Side-chain changes in a minibinder against a phosphotransferase IIB subunit

The target was the phosphotransferase system lactose/cellobiose-specific IIB subunit from Chloroflexota.

Target sequence: MAHKVILVSCVSGTATAETTAAKIRKIAAERKWDVSVKVAEFRKLKEAVPGCDVLVQIAPSDPTDYGIPKISGVPFLTGFELDETIETLDKIIKAESPKEPEKTD

Starting binder sequence: SEEEEAEELARLRTVITILETDIRNAERRLRDGGPDPDERRILIDFVTFARRIIRKLRKRIAQ

A model of the two together, with the target as the first chain:
Amino acid sequence: MAHKVILVSCVSGTATAETTAAKIRKIAAERKWDVSVKVAEFRKLKEAVPGCDVLVQIAPSDPTDYGIPKISGVPFLTGFELDETIETLDKIIKAESPKEPEKTD
Amino acid sequence: SEEEEAEELARLRTVITILETDIRNAERRLRDGGPDPDERRILIDFVTFARRIIRKLRKRIAQ
């Protein structure tokens, strides 16, 4: 199982993002996920994405395609739909990276 | 349990405070005129959305 990097961001500031990241780190420890969790400012998101495997974002109308899976961070704050969101994140973390030139021989 | 519920409600009150802080920060940035038009739209939508979330959390706490 390859180490994965979770990127967390909020459009308005770092307080919400840091709180979300702390919750994700706790869940990762409980689930024994081999992950790192990083926080990035919204304005630096595109430059933070390289090396990251999933974006957990609190910016409901940001339409940008960052080139990695993007999920809402809101459930980690509110507890609403949290179990479903944890399972979605688990699947993303455990998915084989779709290395476009998948060797098929 | 009543203790687990009380701890969750306390956590939700903290989340409300954090969201209120970030709303104030977003509103300050919008007034100061720094963000470009696309970022302004995303910030406005965040404020609307975060206020909606706070209302839901307050109802949850009040039950």
């Amino acid at each position: 199982m390859a180490h994965k990097v979770i990127l967390v961001s909020c459009v308005s500031g770092t307080a919400t993002a840091e709180t979300t990241a702390a919750k994700i780190r706790k869940i990762a420890a409980e689930r024994k996920w081999d992950v790192s969790v990083k926080v990035a400012e919204f304005r630096k998101l595109k430059e933070a994405v390289p090396g990251c495997d999933v974006l957990v974002q609190i910016a409901p109308s940001d339409p940008t395609d960052y080139g990695i899976p993007k999920i809402s961070g809101v459930p980690f704050l509110t507890g609403f739909e949290l179990d479903e969101t944890i399972e979605t994140l688990d699947k993303i973390i455990k998915a084989e990276s779709p290395k476009e030139p998948e060797k098929t021989d | 349990s009543e203790e687990e519920e009380a701890e969750e409600l306390a956590r939700l009150r903290t989340v409300i405070t954090i969201l209120e802080t970030d709303i104030r920060n977003a509103e300050r940035r919008l007034r100061d005129g720094g963000p470009d038009p696309d970022e302004r739209r995303i910030l406005i939508d965040f404020v609307t959305f975060a206020r909606r979330i706070i209302r839901k959390l307050r109802k949850r706490i009040a039950q």

All structures and binding outcomes described here were computed, not measured.

Trial 1. With tryptophan in place of Phe49 in the binder's second helix, predicted binding suffered relative to the template (the best design so far, here the starting one). The larger ring kept contact with target Pro60 and Val74 and reached Ile58. Binder Phe46 lost Ile58, suggesting that the two rings competed for space.

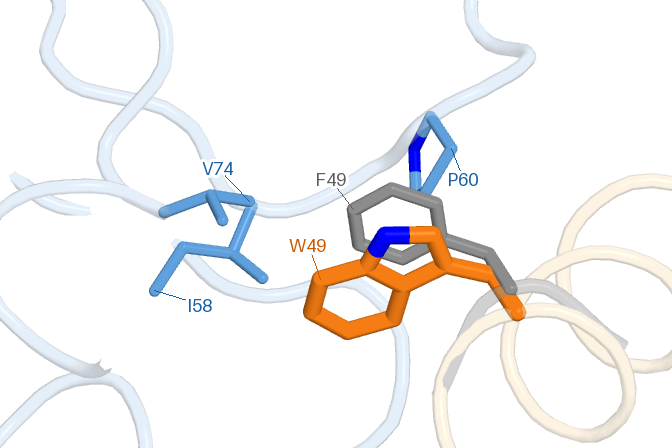
Tryptophan in place of Phe49 near target Ile58, Pro60 and Val74, with the old side chain gray, the new one orange and target residues blue. In every panel, a dashed line is a polar contact in that particular model; the text follows the consensus of the predictions, so the two can differ.

Trial 2. Tyrosine in place of Arg11 and asparagine in place of Asp22, both in the first helix, were expected to weaken binding greatly. Position 11 exchanged a hydrogen bond to the backbone of target Leu77 for one to Phe76. Asn22 bonded to target Ser12 and Thr16 but lost the aspartate's bond to the Thr16 backbone. Either change could have been responsible.

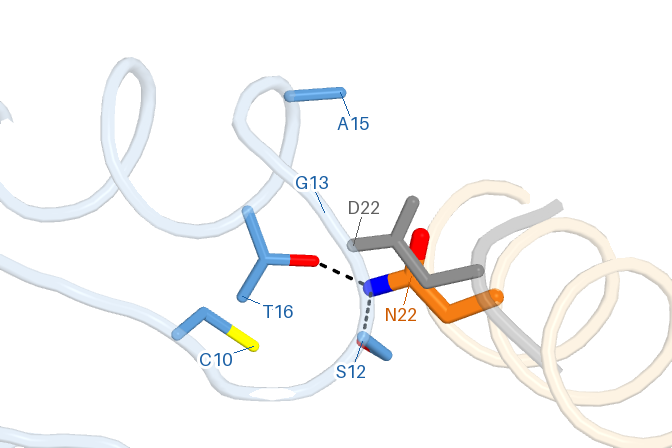
Asparagine in place of Asp22 near target Ser12, Ala15 and Thr16.

Trial 3. Lysine in place of Leu19, in the first helix, gave a far looser binder in the model. The leucine had only grazed target Thr16 and Leu77, and the variant could not be placed reliably on the target. Burying a charge beside Leu77 may have been costly.

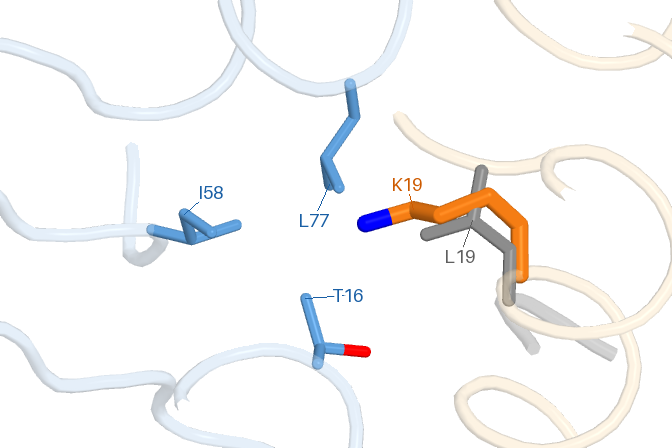
Lysine in place of Leu19 near target Thr16, Ile58 and Leu77.

Trial 4. With tyrosine in place of Leu12, in the first helix, predicted binding was essentially unaffected. Leucine had rested against target Thr78, whereas tyrosine only brushed Thr78 and Phe80. A new contact between binder Arg60 and target Phe80 may have compensated.

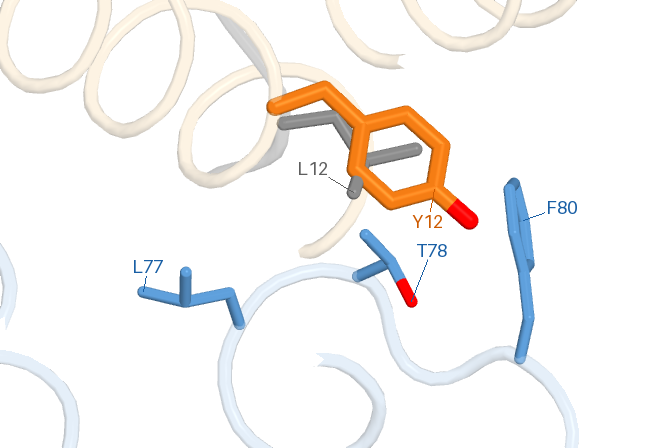
Tyrosine in place of Leu12 near target Leu77, Thr78 and Phe80.

Trial 5. Methionine in place of Phe49 was expected to strengthen binding, and the variant became the template. Contact with target Pro60 and Val74 persisted, while binder Asp22 and Asn25 gained hydrogen bonds to target Ser12. A flexible, unbranched side chain may have let the helices settle better than either aromatic ring did.

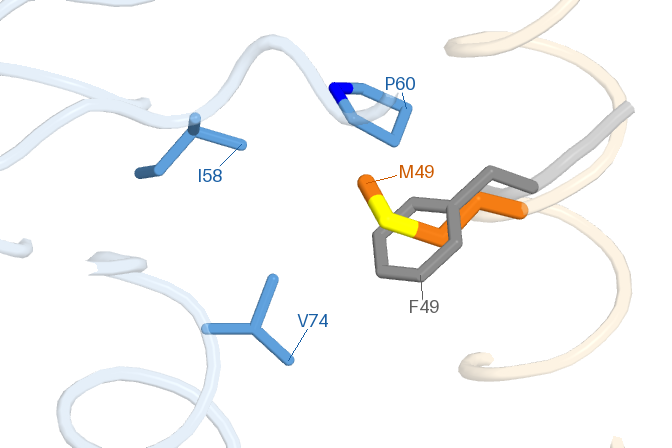
Methionine in place of Phe49 near target Ile58, Pro60 and Val74.

Trial 6. Glutamine in place of Leu43 and leucine in place of Phe46, both in the second helix, made the modelled binder far looser than the template. Gln43 gave up the leucine's packing against target Val11 and Ser12, and Leu46 fell short of Cys10 and Ile58. Both changes reduced nonpolar cover of this patch, and their effects could not be separated.

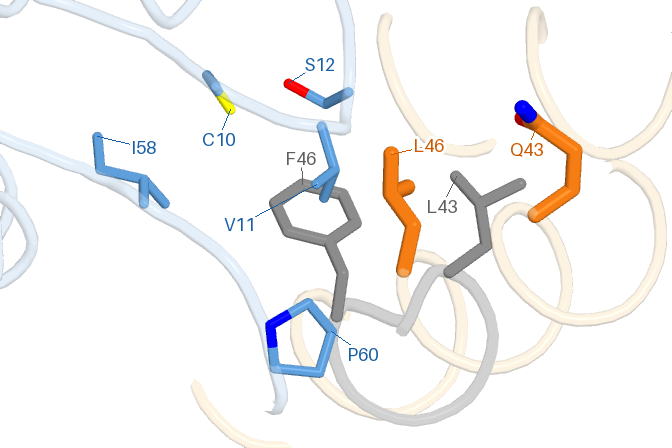
Glutamine in place of Leu43 and leucine in place of Phe46 near target Cys10, Val11, Ser12 and Ile58.

Trial 7. With lysine in place of Glu8, in the first helix, predicted binding declined. Glutamate had lightly touched target Lys23 and Thr78, but lysine made no lasting contact. Binder Arg11 also lost its bond to target Leu77, and binder Leu12 left Thr78. Repulsion from target Lys23 may have unsettled this end of the helix.

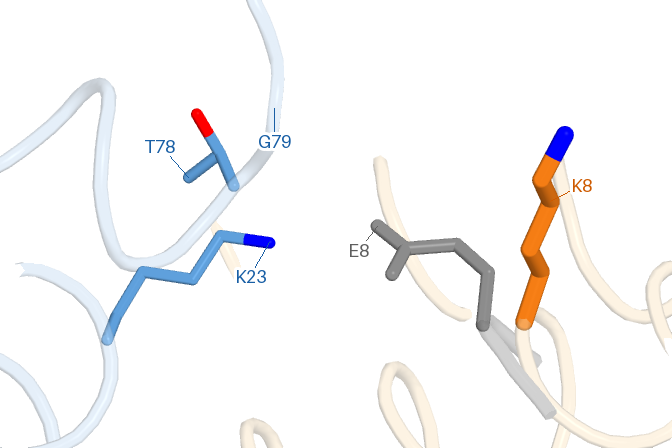
Lysine in place of Glu8 near target Lys23, Thr78 and Gly79.

Trial 8. Glycine in place of Asn25, in the first helix, was expected to leave binding about the same. A hydrogen bond to the backbone of target Ser12 gave way to a glancing contact, so that bond apparently contributed little. The template kept Asn25.

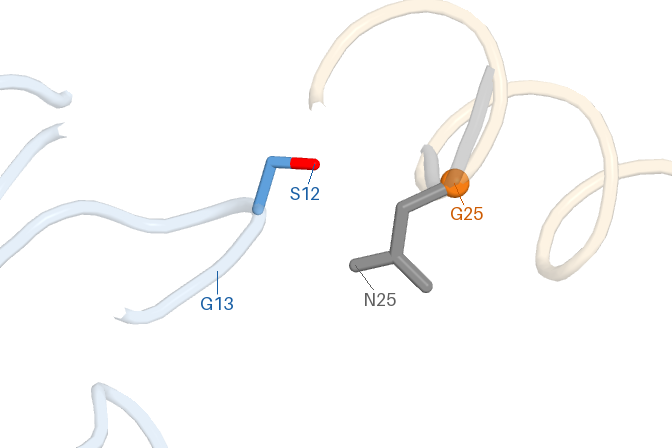
Glycine in place of Asn25 near target Ser12 and Gly13.

Trial 9. Threonine in place of Pro35, in the loop between the helices, made the modelled binder neither tighter nor looser. Threonine formed a hydrogen bond to target Arg43, which proline had scarcely reached. Such a peripheral bond may do little more than replace one to water, and the change was not kept.

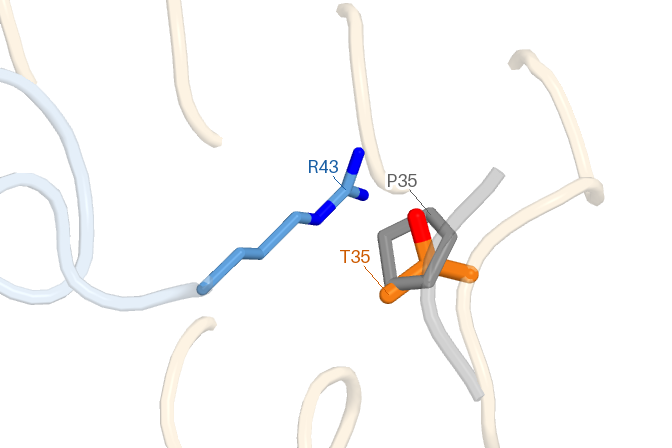
Threonine in place of Pro35 near target Arg43.

Trial 10. With serine in place of Arg11 and leucine in place of Phe46, predicted binding suffered greatly. Serine lost the arginine's bonds to the backbone of target Phe76 and Leu77. Leu46 held target Val11, Ser12 and Ile58 and added Pro60, but again missed Cys10. The loss could not be assigned to either change alone.

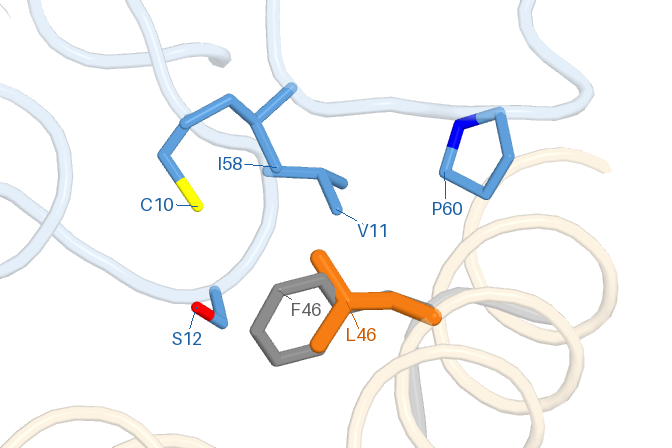
Leucine in place of Phe46 near target Cys10, Val11, Ser12, Ile58 and Pro60.

Trial 11. Leucine in place of Arg11, on its own, was expected to weaken binding greatly. The bonds to target Phe76 and Leu77 vanished, and binder Leu12 and Leu57 both left target Thr78. Despite the nearby positive charge of target Lys23, arginine appeared to anchor this end, probably by donating hydrogen bonds to backbone carbonyls.

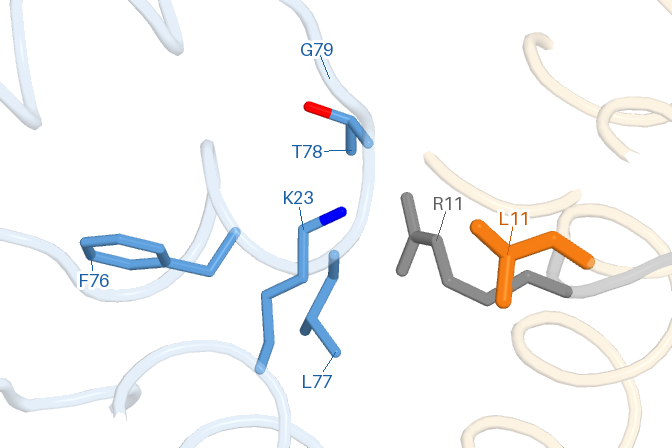
Leucine in place of Arg11 near target Lys23, Phe76, Leu77 and Thr78.

Trial 12. Phenylalanine in place of Ile42, in the second helix, gave a tighter binder in the model and was carried forward. Isoleucine had touched target Val11, Phe42, Ala59 and Asp62. The ring kept target Phe42 and Asp62 and traded the others for Ser61 and Pro63. Its flat face plausibly suited the target's aromatic and proline rings.

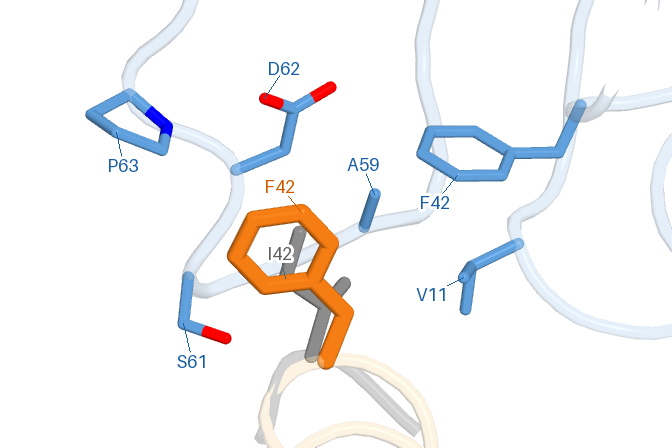
Phenylalanine in place of Ile42 near target Phe42, Ser61, Asp62 and Pro63.

Trial 13. With phenylalanine in place of Leu19 and leucine in place of Arg29, both in the first helix, predicted binding improved, and both entered the template. Phe19 packed against target Thr16 and Leu77, which leucine had only skimmed. Leu29 made no stable contact but removed a positive charge near target Arg43. Fuller packing, less repulsion or both could explain the gain.

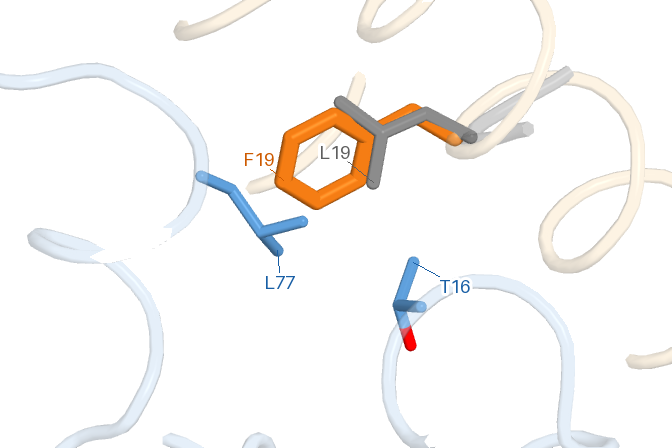
Phenylalanine in place of Leu19 near target Thr16 and Leu77.

Trial 14. Methionine in place of Phe46 was expected to weaken binding sharply. It kept target Val11 and Ile58 and reached Pro60, but lost Cys10 and Ser12. The hydrogen bonds from the first helix to target Ser12 were also rearranged. The rigid ring probably fitted this loop in a way that a flexible chain could not.

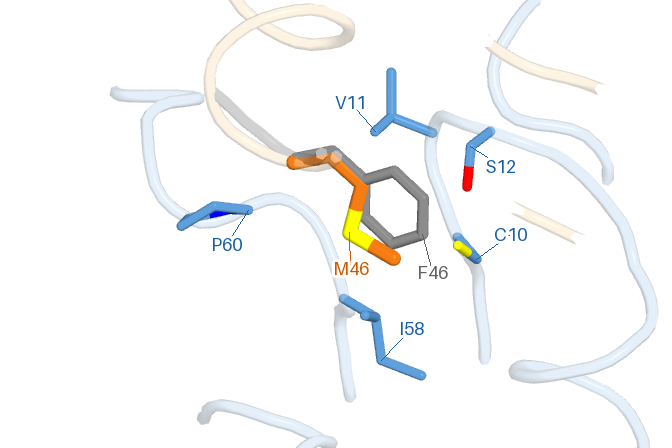
Methionine in place of Phe46 near target Cys10, Val11, Ser12, Ile58 and Pro60.

Trial 15. Phenylalanine in place of Leu43 made the modelled binder far looser. Both side chains lay against target Val11 and Ser12. Binder Phe42 gained target Val11, while binder Glu39 lost target Phe42. These small shifts did not account for so large a decline.

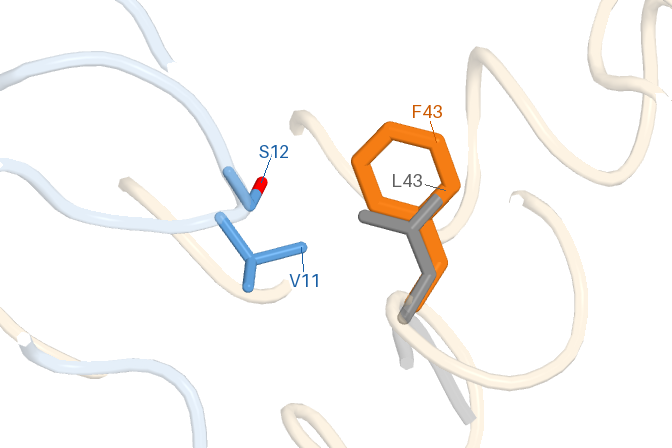
Phenylalanine in place of Leu43 near target Val11 and Ser12.

Trial 16. With tryptophan in place of Met49, predicted binding fell steeply. Contact with target Pro60 and Val74 remained, but binder Phe46 lost target Ile58, as in trial 1. The repetition supported the inference that bulk here displaced the neighboring ring.

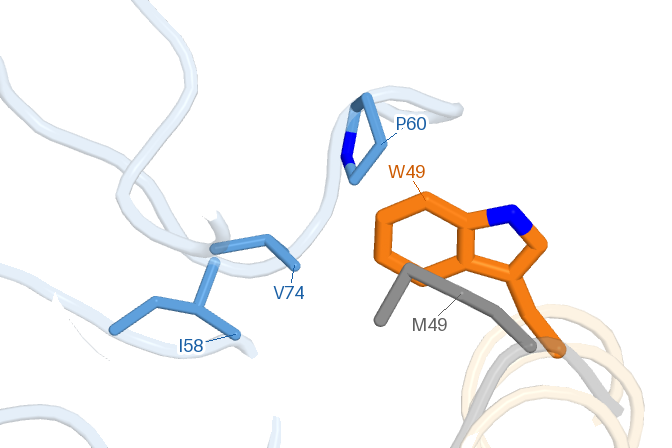
Tryptophan in place of Met49 near target Ile58, Pro60 and Val74.

Trial 17. Tryptophan in place of binder Phe42 was expected to leave binding largely unchanged, and phenylalanine was retained. Tryptophan touched the same target residues and added a hydrogen bond to the Ser61 backbone, while binder Asp22 stopped packing against target Ser12. The site seemed to accommodate either ring.

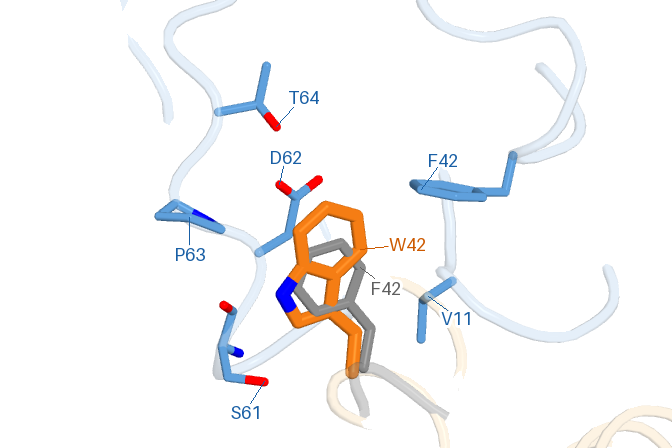
Tryptophan in place of binder Phe42 near target Phe42, Ser61, Asp62 and Pro63.

Trial 18. Glutamate in place of Phe46 gave a much looser binder in the model. It formed hydrogen bonds to target Ser12 but lost Cys10 and Ile58, and binder Asp22 packed less against the target. The polar bonds apparently could not offset lost nonpolar contact and a partly buried charge.

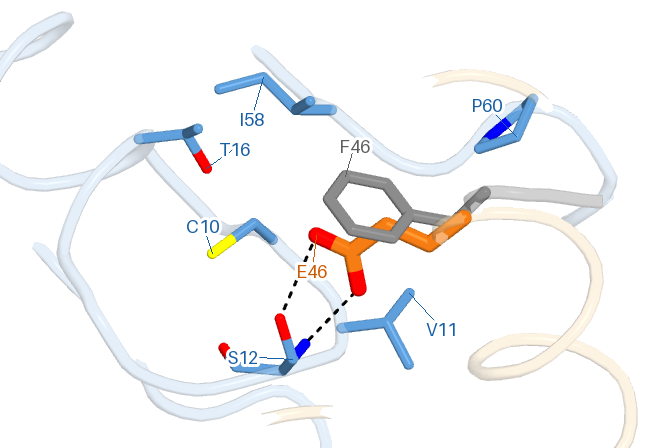
Glutamate in place of Phe46 near target Cys10, Val11, Ser12 and Ile58.

Trial 19. With valine in place of Glu39 and leucine in place of Asp45, both in the second helix, predicted binding suffered greatly. Valine hardly reached target Phe42, against which glutamate had packed. Leucine still touched target Ser61 but could not reproduce the aspartate's hydrogen bond. Neither change was tested alone.

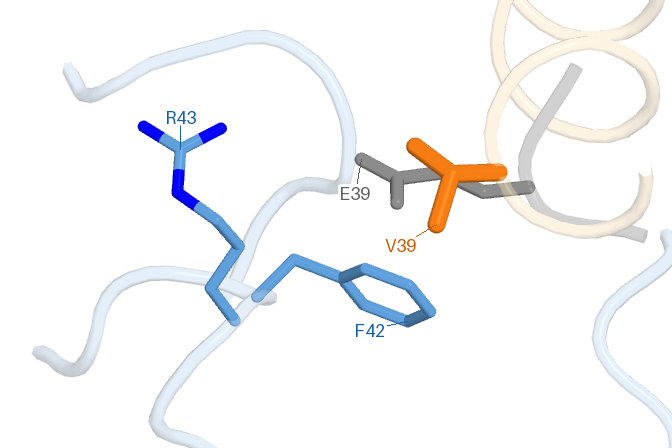
Valine in place of Glu39 near target Phe42 and Arg43.

The best design came from trial 13 and carried Phe19, Leu29, Phe42 and Met49. It was predicted to bind far better than the starting design, with a confidently modelled interface.

Final binder sequence: SEEEEAEELARLRTVITIFETDIRNAERLLRDGGPDPDERRFLIDFVTMARRIIRKLRKRIAQ

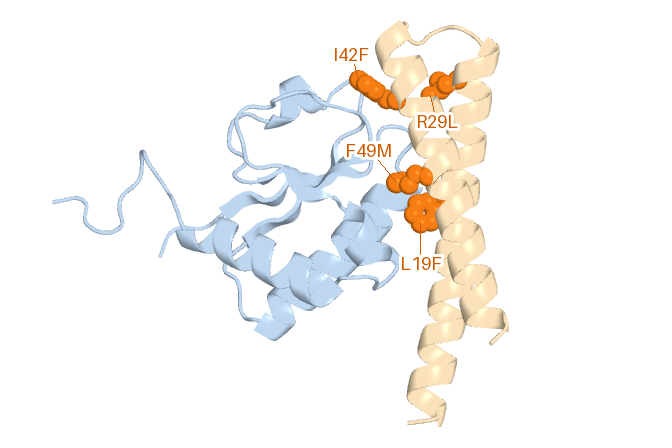
The final complex, with the target pale blue, the binder pale orange and the side chains that differ from the start as orange spheres.

The predictions favored a nonpolar core on the binder's second helix: phenylalanine at 46 against target Cys10, Val11, Ser12 and Ile58, leucine at 43, methionine at 49 against target Pro60 and Val74, and an aromatic ring at 42 against target Phe42 and Pro63. On the first helix they favored Arg11, bonded to the backbone of target Leu77. Phe19 and Leu29 were favored as a pair. Binder Asp22, bonded to target Ser12, Ala15 and Thr16, and Glu39 and Asp45 also appeared worth keeping, although they were altered only in combination.

The predictions disfavored lysine at binder positions 8 and 19, phenylalanine at 43, tryptophan at 49, and every variant that replaced Arg11 or Phe46. Extra hydrogen bonds from positions 35 and 42 brought no computed gain, and positions 12 and 25 tolerated the changes tried.